# Designing a minibinder for a Mut7-C RNase domain protein

The target is a Mut7-C RNase domain-containing protein from Desulfosarcina, and the sequence shown may be just one domain of it. The site spans a strand and neighboring helices and loops, mixing hydrophobic side chains with several arginines.

Target sequence: MKRNFRFATDATLGKLARHLRTAGFDTCCAPQGAQDDFWHTLDPKRIILTRTRALRLRYKDRNPVFIRENDPWRQFLQVVRELKIVADDLRLFRRCLVCNRKLHDVDRQTVKGRVPDYVWQRHARFRTCDRCRRLYWAGSHPGRMEKRMAAIFSTQPRKRSDDCETT

Starting minibinder, 63 residues: MAYYLEGLENFEVYLYNDGSAEVYDKKTKKSEILSYDEFEEFADEHEDEFFFGDYPGTFRLKR

Predicted complex (target, then binder):
Amino acid sequence: MKRNFRFATDATLGKLARHLRTAGFDTCCAPQGAQDDFWHTLDPKRIILTRTRALRLRYKDRNPVFIRENDPWRQFLQVVRELKIVADDLRLFRRCLVCNRKLHDVDRQTVKGRVPDYVWQRHARFRTCDRCRRLYWAGSHPGRMEKRMAAIFSTQPRKRSDDCETT
Amino acid sequence: MAYYLEGLENFEVYLYNDGSAEVYDKKTKKSEILSYDEFEEFADEHEDEFFFGDYPGTFRLKR
């Protein structure tokens, strides 16, 4: 079963939003001082993440996730645990960390001269954000984020996969 | 040619074609030249700044 988690964070959770985008989840971030019109027009399938008790109570019927951790990485782990996110839910290297847009492949030859030569030589694959034009790369060497993600799921409780073997 | 790494709060970072990185610390007013591997380690130690460290970098060309 593929799950497509989508999130909305309050303005205090910008670094958590970046972690969620790194993991491949569509995550919008409320502007500072966002009013009810932002939250009211939010797609009902988006999961609200907040550290603000007032927001939690105002939108209680949306079942917001109340973020208790202070550290952004621990906040991410709290979300993973509470929503039972598994490795198959992740899509690394797929979203712009700044714009939240999907990244698109770019021809490696067109990247030459736009990144340091050493980076171009070490990495076979580049992606770009159509809005901000930032270049992202993931070569043949796993990044530390990919290693940290792998380590998280190596300690998750074992699922009974033999009960749900249908796709 | 130098490539400016965007989005940093406490540092200014320039990457060069040979893979070296010039890291300027805005608080101490000191610069350091790092190899690319040393820069990746530095980035890991400053996860608040480098989009949780290990994701391959983002930057724009700086003139």

At the outset, binder Tyr3, Leu15, Asn17 and Phe59 gather around the target's Gly113 to Tyr118 stretch. Binder Glu6, Asp37 and Asp44 form salt bridges with target Arg134, Arg122 and Arg144, respectively.

All structures and binding outcomes here are computed predictions, not measurements. Each design is made from, and compared with, the best one so far, called the parent sequence.

## 1. Position 47

What does proline in place of Glu47 do in a binder loop?

Result: The change is predicted to be neutral and is not kept. Proline rests against target Arg148, which glutamate only grazes, but the binder shifts, gaining some contacts and losing others.

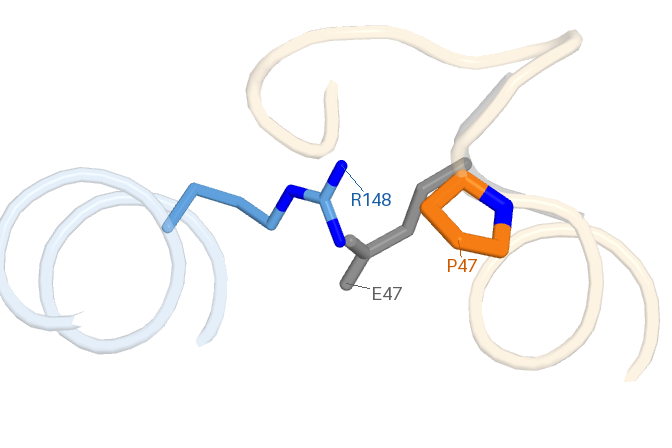
Proline in place of Glu47 near target Arg148, with the old side chain gray, the new one orange and the target blue. Throughout, dashed lines are the polar contacts of just the one model drawn; the text goes by what most predictions agree on, which may be fewer bonds.

## 2. Positions 17 and 59

How does the binder fare with tyrosine in place of both Asn17 and Phe59, two loop residues?

Result: It ranks far lower, so the parent sequence stands. In the parent, Asn17 hydrogen-bonds to the backbone of target Asp117, and Phe59 lies against target Val115, Pro116 and Trp137. The new design cannot be placed reliably on the target, so neither change can be singled out.

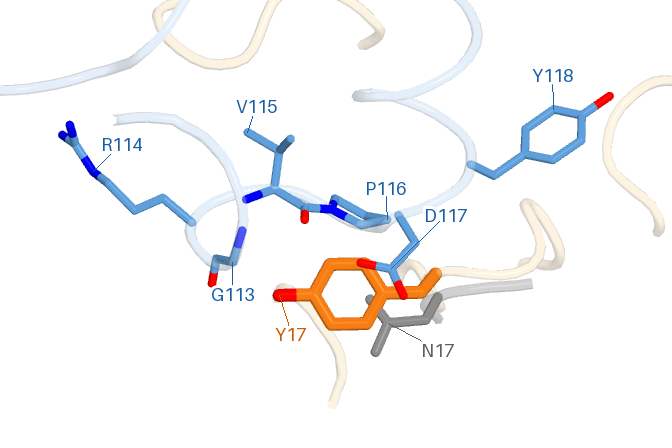
Tyrosine in place of Asn17, overlaid on the parent's pose beside target Gly113 to Tyr118.

## 3. Position 56

Does methionine in place of Pro56, in the binder's fifth strand, matter?

Result: Predicted binding is about the same, and proline stays. The pose moves, but both residues only skim the target strand around Trp137.

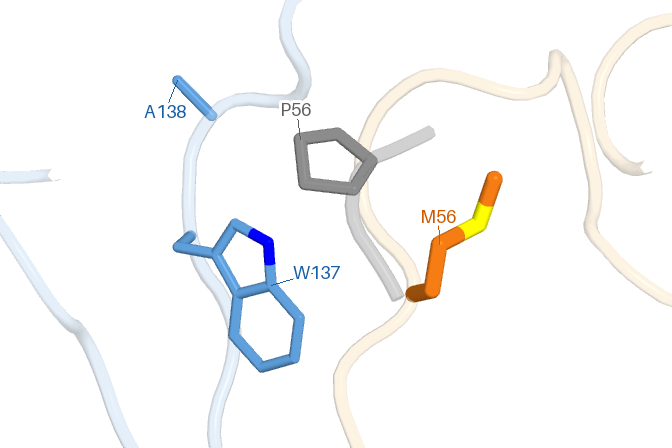
Methionine in place of Pro56, near target Trp137 and Ala138.

## 4. Position 57

What about leucine in place of Gly57, next along that strand?

Result: This design ranks higher and becomes the parent sequence. Glycine hardly reaches the target, whereas leucine packs against target Val115 and Trp137 and makes a backbone hydrogen bond with target Leu135. A hydrophobic side chain and a less flexible backbone probably help the binder and target strands pair.

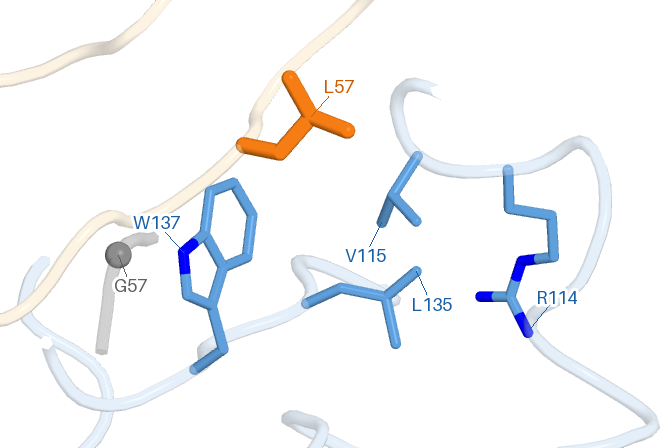
Leucine in place of Gly57, with target Val115, Leu135 and Trp137.

## 5. Position 54

What follows from isoleucine in place of Asp54, on the same binder strand?

Result: Predicted binding is stronger, and the change is kept. Aspartate makes only glancing contact, while isoleucine settles against target Phe93 and Ala138. This nonpolar patch likely suits a hydrocarbon better than a charge, which is costly to take out of water.

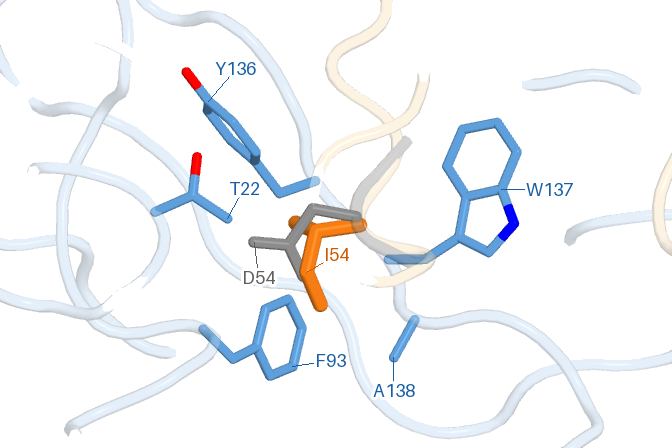
Isoleucine in place of Asp54, with target Thr22, Phe93 and Ala138.

## 6. Positions 9 and 41

What happens with asparagine in place of Glu9, in a binder loop, and tyrosine in place of Glu41, in its helix?

Result: The design ranks about level and is set aside. Asn9 leans on target Lys15, which Glu9 only brushes. Tyr41 gives up a salt bridge to target Arg144 and finds no lasting partner. The effects may cancel, or both may be small.

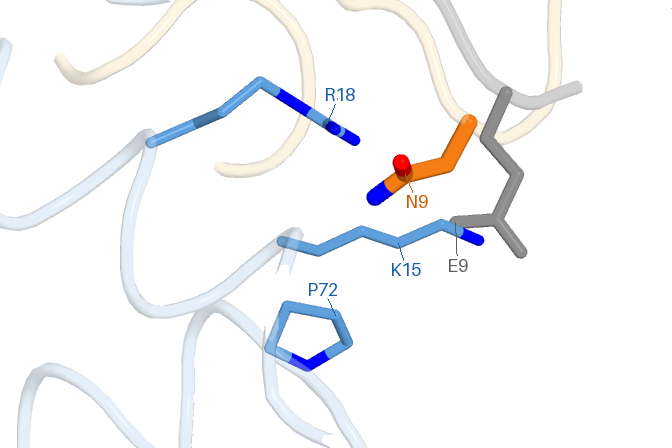
Asparagine in place of Glu9, near target Lys15 and Arg18.

## 7. Positions 36 and 41

How does the binder's helix take glutamate in place of Tyr36 and tryptophan in place of Glu41?

Result: This is a poorer predicted binder, and both changes are dropped. Tyr36 nestles among target Tyr118, Val119 and Arg122 and hydrogen-bonds to target His123 and Trp137. Glutamate keeps the Tyr118 contact and pairs with Arg122, but loses the rest. Trp41 also forfeits the salt bridge to target Arg144. Since design 6 tolerates that loss, removing Tyr36 is the likelier cause.

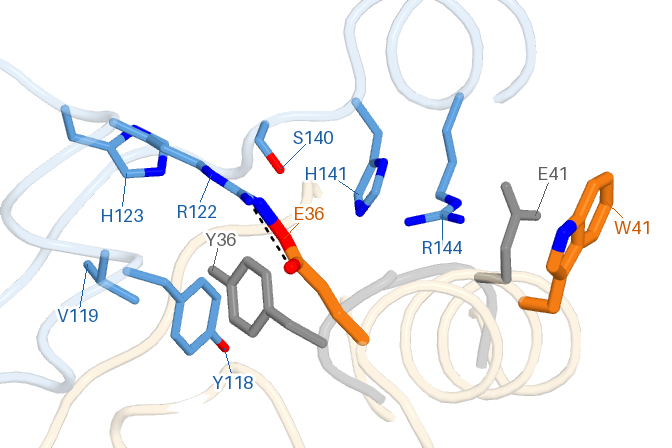
Glutamate in place of Tyr36 and tryptophan in place of Glu41, with target Tyr118, Arg122, His123 and Arg144.

## 8. Position 17

What is the effect of serine in place of the binder's loop residue Asn17?

Result: The change is predicted to be deleterious, so asparagine stays. Serine bonds through its backbone to target Asp117 and Tyr118, but the side-chain hydrogen bond and packing with Asp117 disappear. It may simply be too short.

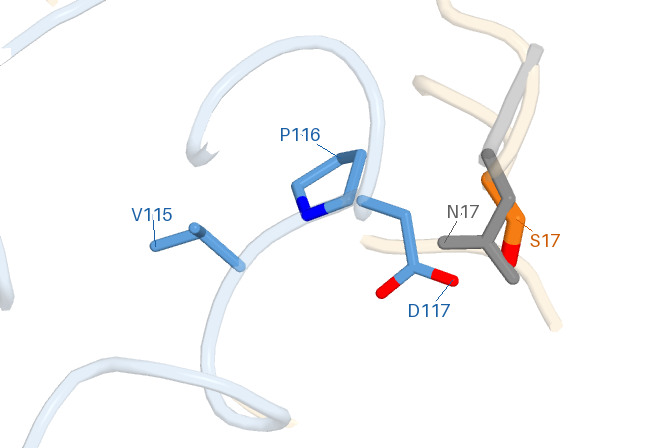
Serine in place of Asn17, beside target Val115, Pro116 and Asp117.

## 9. Positions 47 and 56

What if the binder takes proline in place of Glu47 and methionine in place of Pro56 together?

Result: The pair is predicted to be beneficial and enters the parent sequence. Pro47 still touches target Arg148, without glutamate's salt bridge, and Met56 meets target Leu97 and Tyr136, as proline does in the parent. These contacts do not explain the gain, although binder Leu5 now reaches target Trp137. Each change is neutral alone in the starting design, so either the pairing or the newer background may matter.

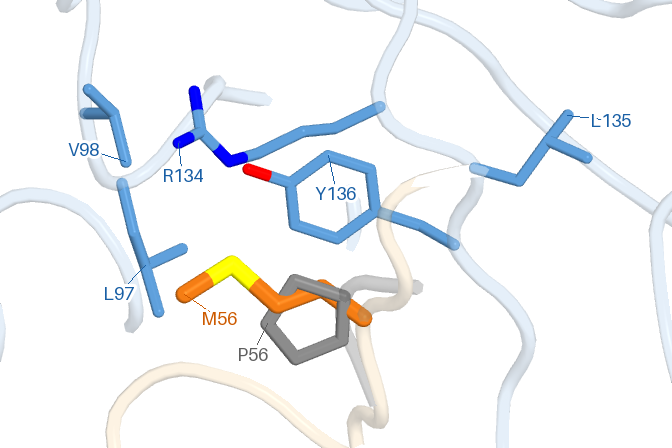
Methionine in place of Pro56, with target Leu97, Val98 and Tyr136.

## 10. Positions 8 and 52

How do proline in place of Leu8 and leucine in place of Phe52, both in binder loops, affect the design?

Result: It is a better predicted binder, and both changes carry forward. Position 8 has no lasting target contact either way. Leu52 keeps phenylalanine's contacts with target Thr22, Trp73, Leu92 and Ile152, loses Phe76, Met145 and Met149, and adds packing and a backbone hydrogen bond with target Arg148. Leucine may fit more comfortably, or proline may stiffen its loop; the design cannot separate the two.

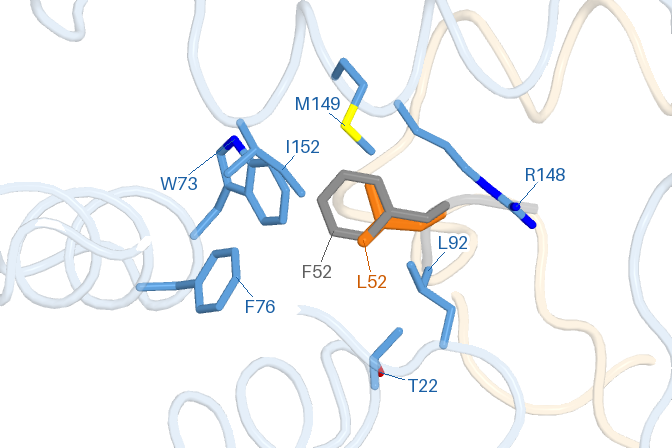
Leucine in place of Phe52, among target Thr22, Trp73, Leu92, Arg148 and Ile152.

## 11. Positions 54 and 59

What comes of tyrosine in place of both Ile54, in the binder's strand, and Phe59, in the following loop?

Result: The ranking hardly moves, and neither change is kept. Tyr54 retains target Phe93 and Ala138 as partners and adds Thr22, Leu92 and a hydrogen bond to Arg148. Tyr59 lies on target Arg114, as phenylalanine does. Extra contacts need not mean stronger predicted binding. Tolerance of Tyr59 here also points to Tyr17 as the likelier problem in design 2.

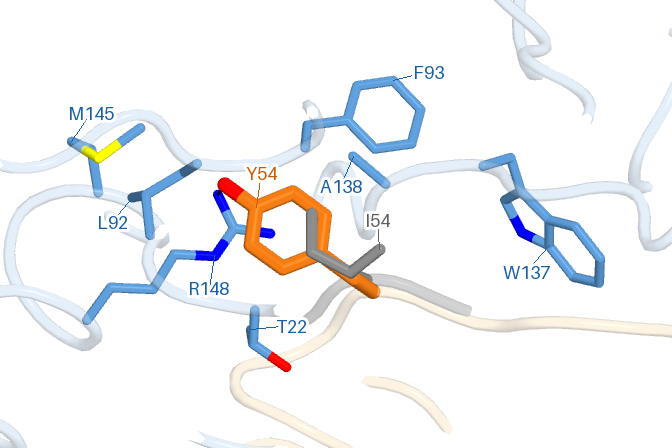
Tyrosine in place of Ile54, with target Thr22, Leu92, Phe93, Ala138 and Arg148.

## 12. Position 57

Does isoleucine in place of Leu57 make a difference to the binder's strand?

Result: The change is predicted to be neutral, and leucine remains. Both isomers touch target Val115 and Trp137 and keep the backbone bond to target Leu135, which probably explains the tie.

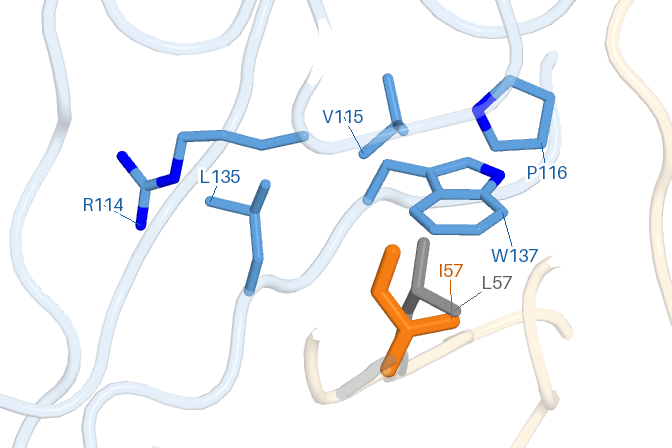
Isoleucine in place of Leu57, with target Val115, Leu135 and Trp137.

## 13. Position 4

What about lysine in place of Tyr4, in the binder's first strand?

Result: Predicted binding is essentially unchanged, and the parent sequence stands. Neither residue engages the target steadily, which may be why such different chemistry is tolerated.

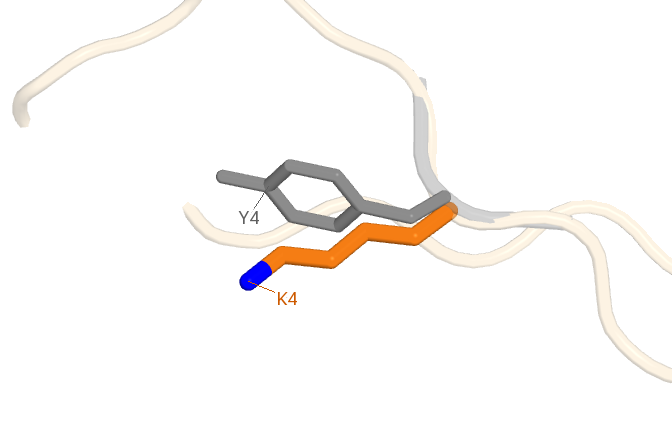
Lysine in place of Tyr4, with no target residue near enough to show.

## 14. Position 48

How does glutamate in place of Asp48 fare in a binder loop?

Result: It ranks alongside the parent sequence and is not adopted. Both acids rest against target Trp73, and the extra length finds no new partner.

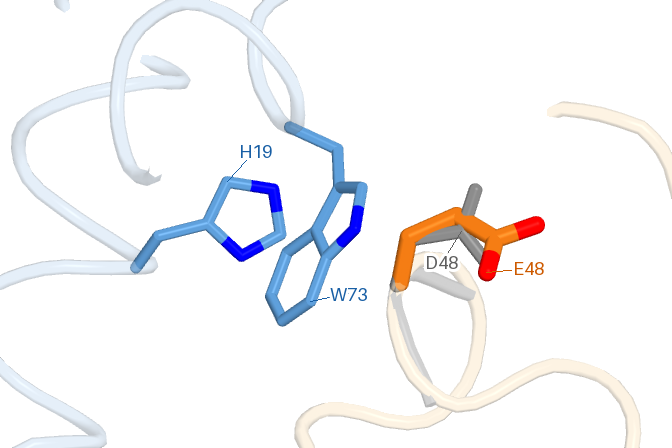
Glutamate in place of Asp48, near target His19 and Trp73.

## 15. Positions 48 and 59

What do serine in place of Asp48 and glycine in place of Phe59 do in the binder's loops?

Result: The design ranks higher and is the new parent sequence. Ser48 trades contact with target Trp73 for a hydrogen bond to target Asp71, while Gly59 lets go of target Arg114. Binder Phe51 and Ile54 also gain contact with target Thr22. A hydroxyl plausibly suits Asp71 better than another acid does, but glycine may contribute too.

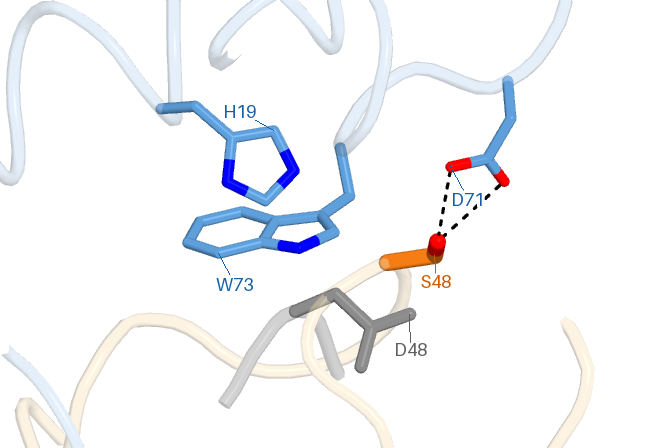
Serine in place of Asp48, with target His19, Asp71 and Trp73.

## 16. Positions 49 and 57

What happens with leucine in place of Glu49, in a binder loop, and isoleucine in place of Leu57, in its strand?

Result: Predicted binding is far weaker, and both changes are discarded. Glu49 only grazes target Lys15, and Leu49 has no stable partner. Ile57 holds on to target Leu135 and Trp137 but loses Val115. Elsewhere, salt bridges rearrange and binder Ser48 loses its bond to target Asp71. Design 12 casts suspicion on Leu49, though isoleucine could behave differently now that Phe59 is gone.

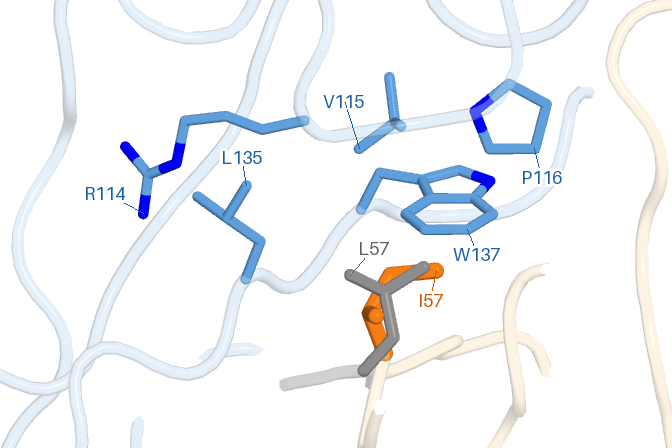
Isoleucine in place of Leu57, near target Val115, Pro116, Leu135 and Trp137.

## 17. Position 50

What is the effect of glutamate in place of Phe50, in the same binder loop?

Result: The change is predicted to be strongly deleterious, so phenylalanine stays. Direct contacts do not account for this, since Phe50 merely brushes target His19 and glutamate holds nothing steadily. Distant contacts change, including loss of the bond from binder Tyr3 to target Gly113. The ring may therefore support the binder's own shape.

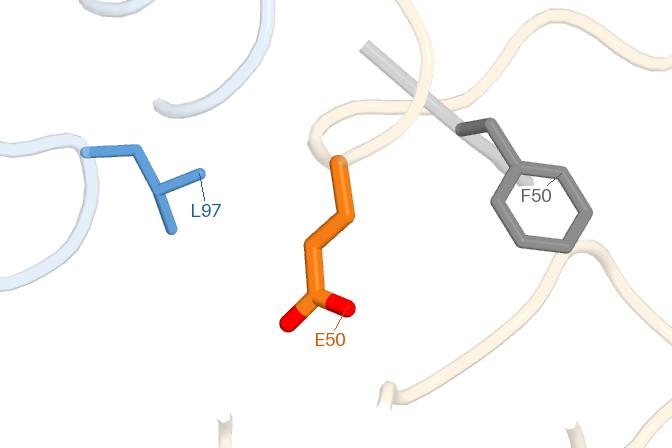
Glutamate in place of Phe50, near target Leu97.

## 18. Position 36

How does the binder's helix take glutamine in place of Tyr36?

Result: The design ranks lower, and tyrosine is retained. Glutamine touches only target Tyr118, losing the wider packing and the hydrogen bonds to target His123 and Trp137. Binder Asp37 also loses its salt bridge to target Arg122. As design 7 suggests, a flexible polar side chain seems unable to replace the ring and its hydroxyl.

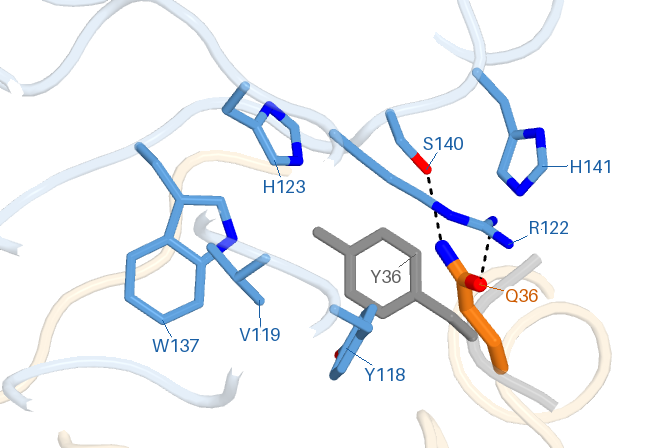
Glutamine in place of Tyr36, with target Tyr118, Arg122, His123 and Trp137.

## The best design

Design 15 is the best overall and is a far better predicted binder than the start. It carries Pro8, Pro47, Ser48, Leu52, Ile54, Met56, Leu57 and Gly59.

Final sequence: MAYYLEGPENFEVYLYNDGSAEVYDKKTKKSEILSYDEFEEFADEHPSEFFLGIYMLTGRLKR

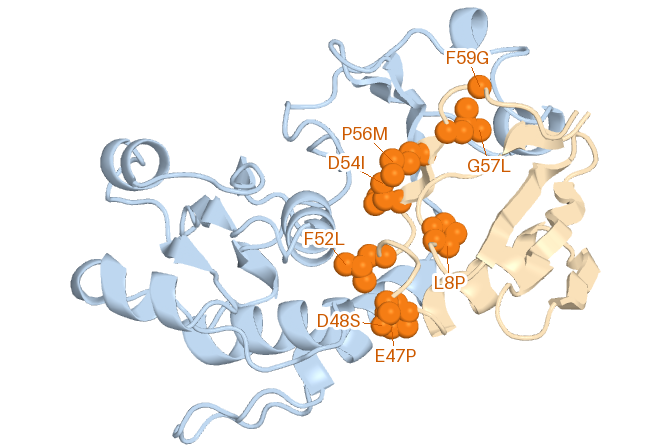
The final complex, with the target pale blue, the binder pale orange and side chains that differ from the start as orange spheres.

## What this target wants from a binder

The predictions favor a binder strand that pairs with the target backbone at Leu135 and Trp137 and carries hydrophobic side chains. The clearest gains are binder Leu57, against target Val115 and Trp137, and binder Ile54, against target Phe93 and Ala138. Binder Met56 covers target Leu97 and Tyr136, although it helps only in a paired change.

In the preceding loop, the favored design sets Phe51 against target Arg18, His19, Thr22 and Leu97, and Leu52 among target Trp73, Leu92 and Ile152. Its small, polar Ser48 bonds to target Asp71. The evidence for Leu52 and Ser48 likewise comes from paired changes.

The predictions also favor two hydrogen-bonding anchors: asparagine at binder position 17 for the backbone of target Asp117, and tyrosine at position 36 for the surface around target Tyr118 and His123. Binder Tyr3 holds the target's Gly113 to Pro116 loop, and acids at binder positions 6, 37, 40 and 44 meet target arginines, though none of these is tested by a change.

The predictions argue against shortening binder Asn17, trading Tyr36 for a flexible polar residue, putting glutamate in place of Phe50, or combining Leu49 with Ile57. A residue that scarcely meets the target is not necessarily free to change.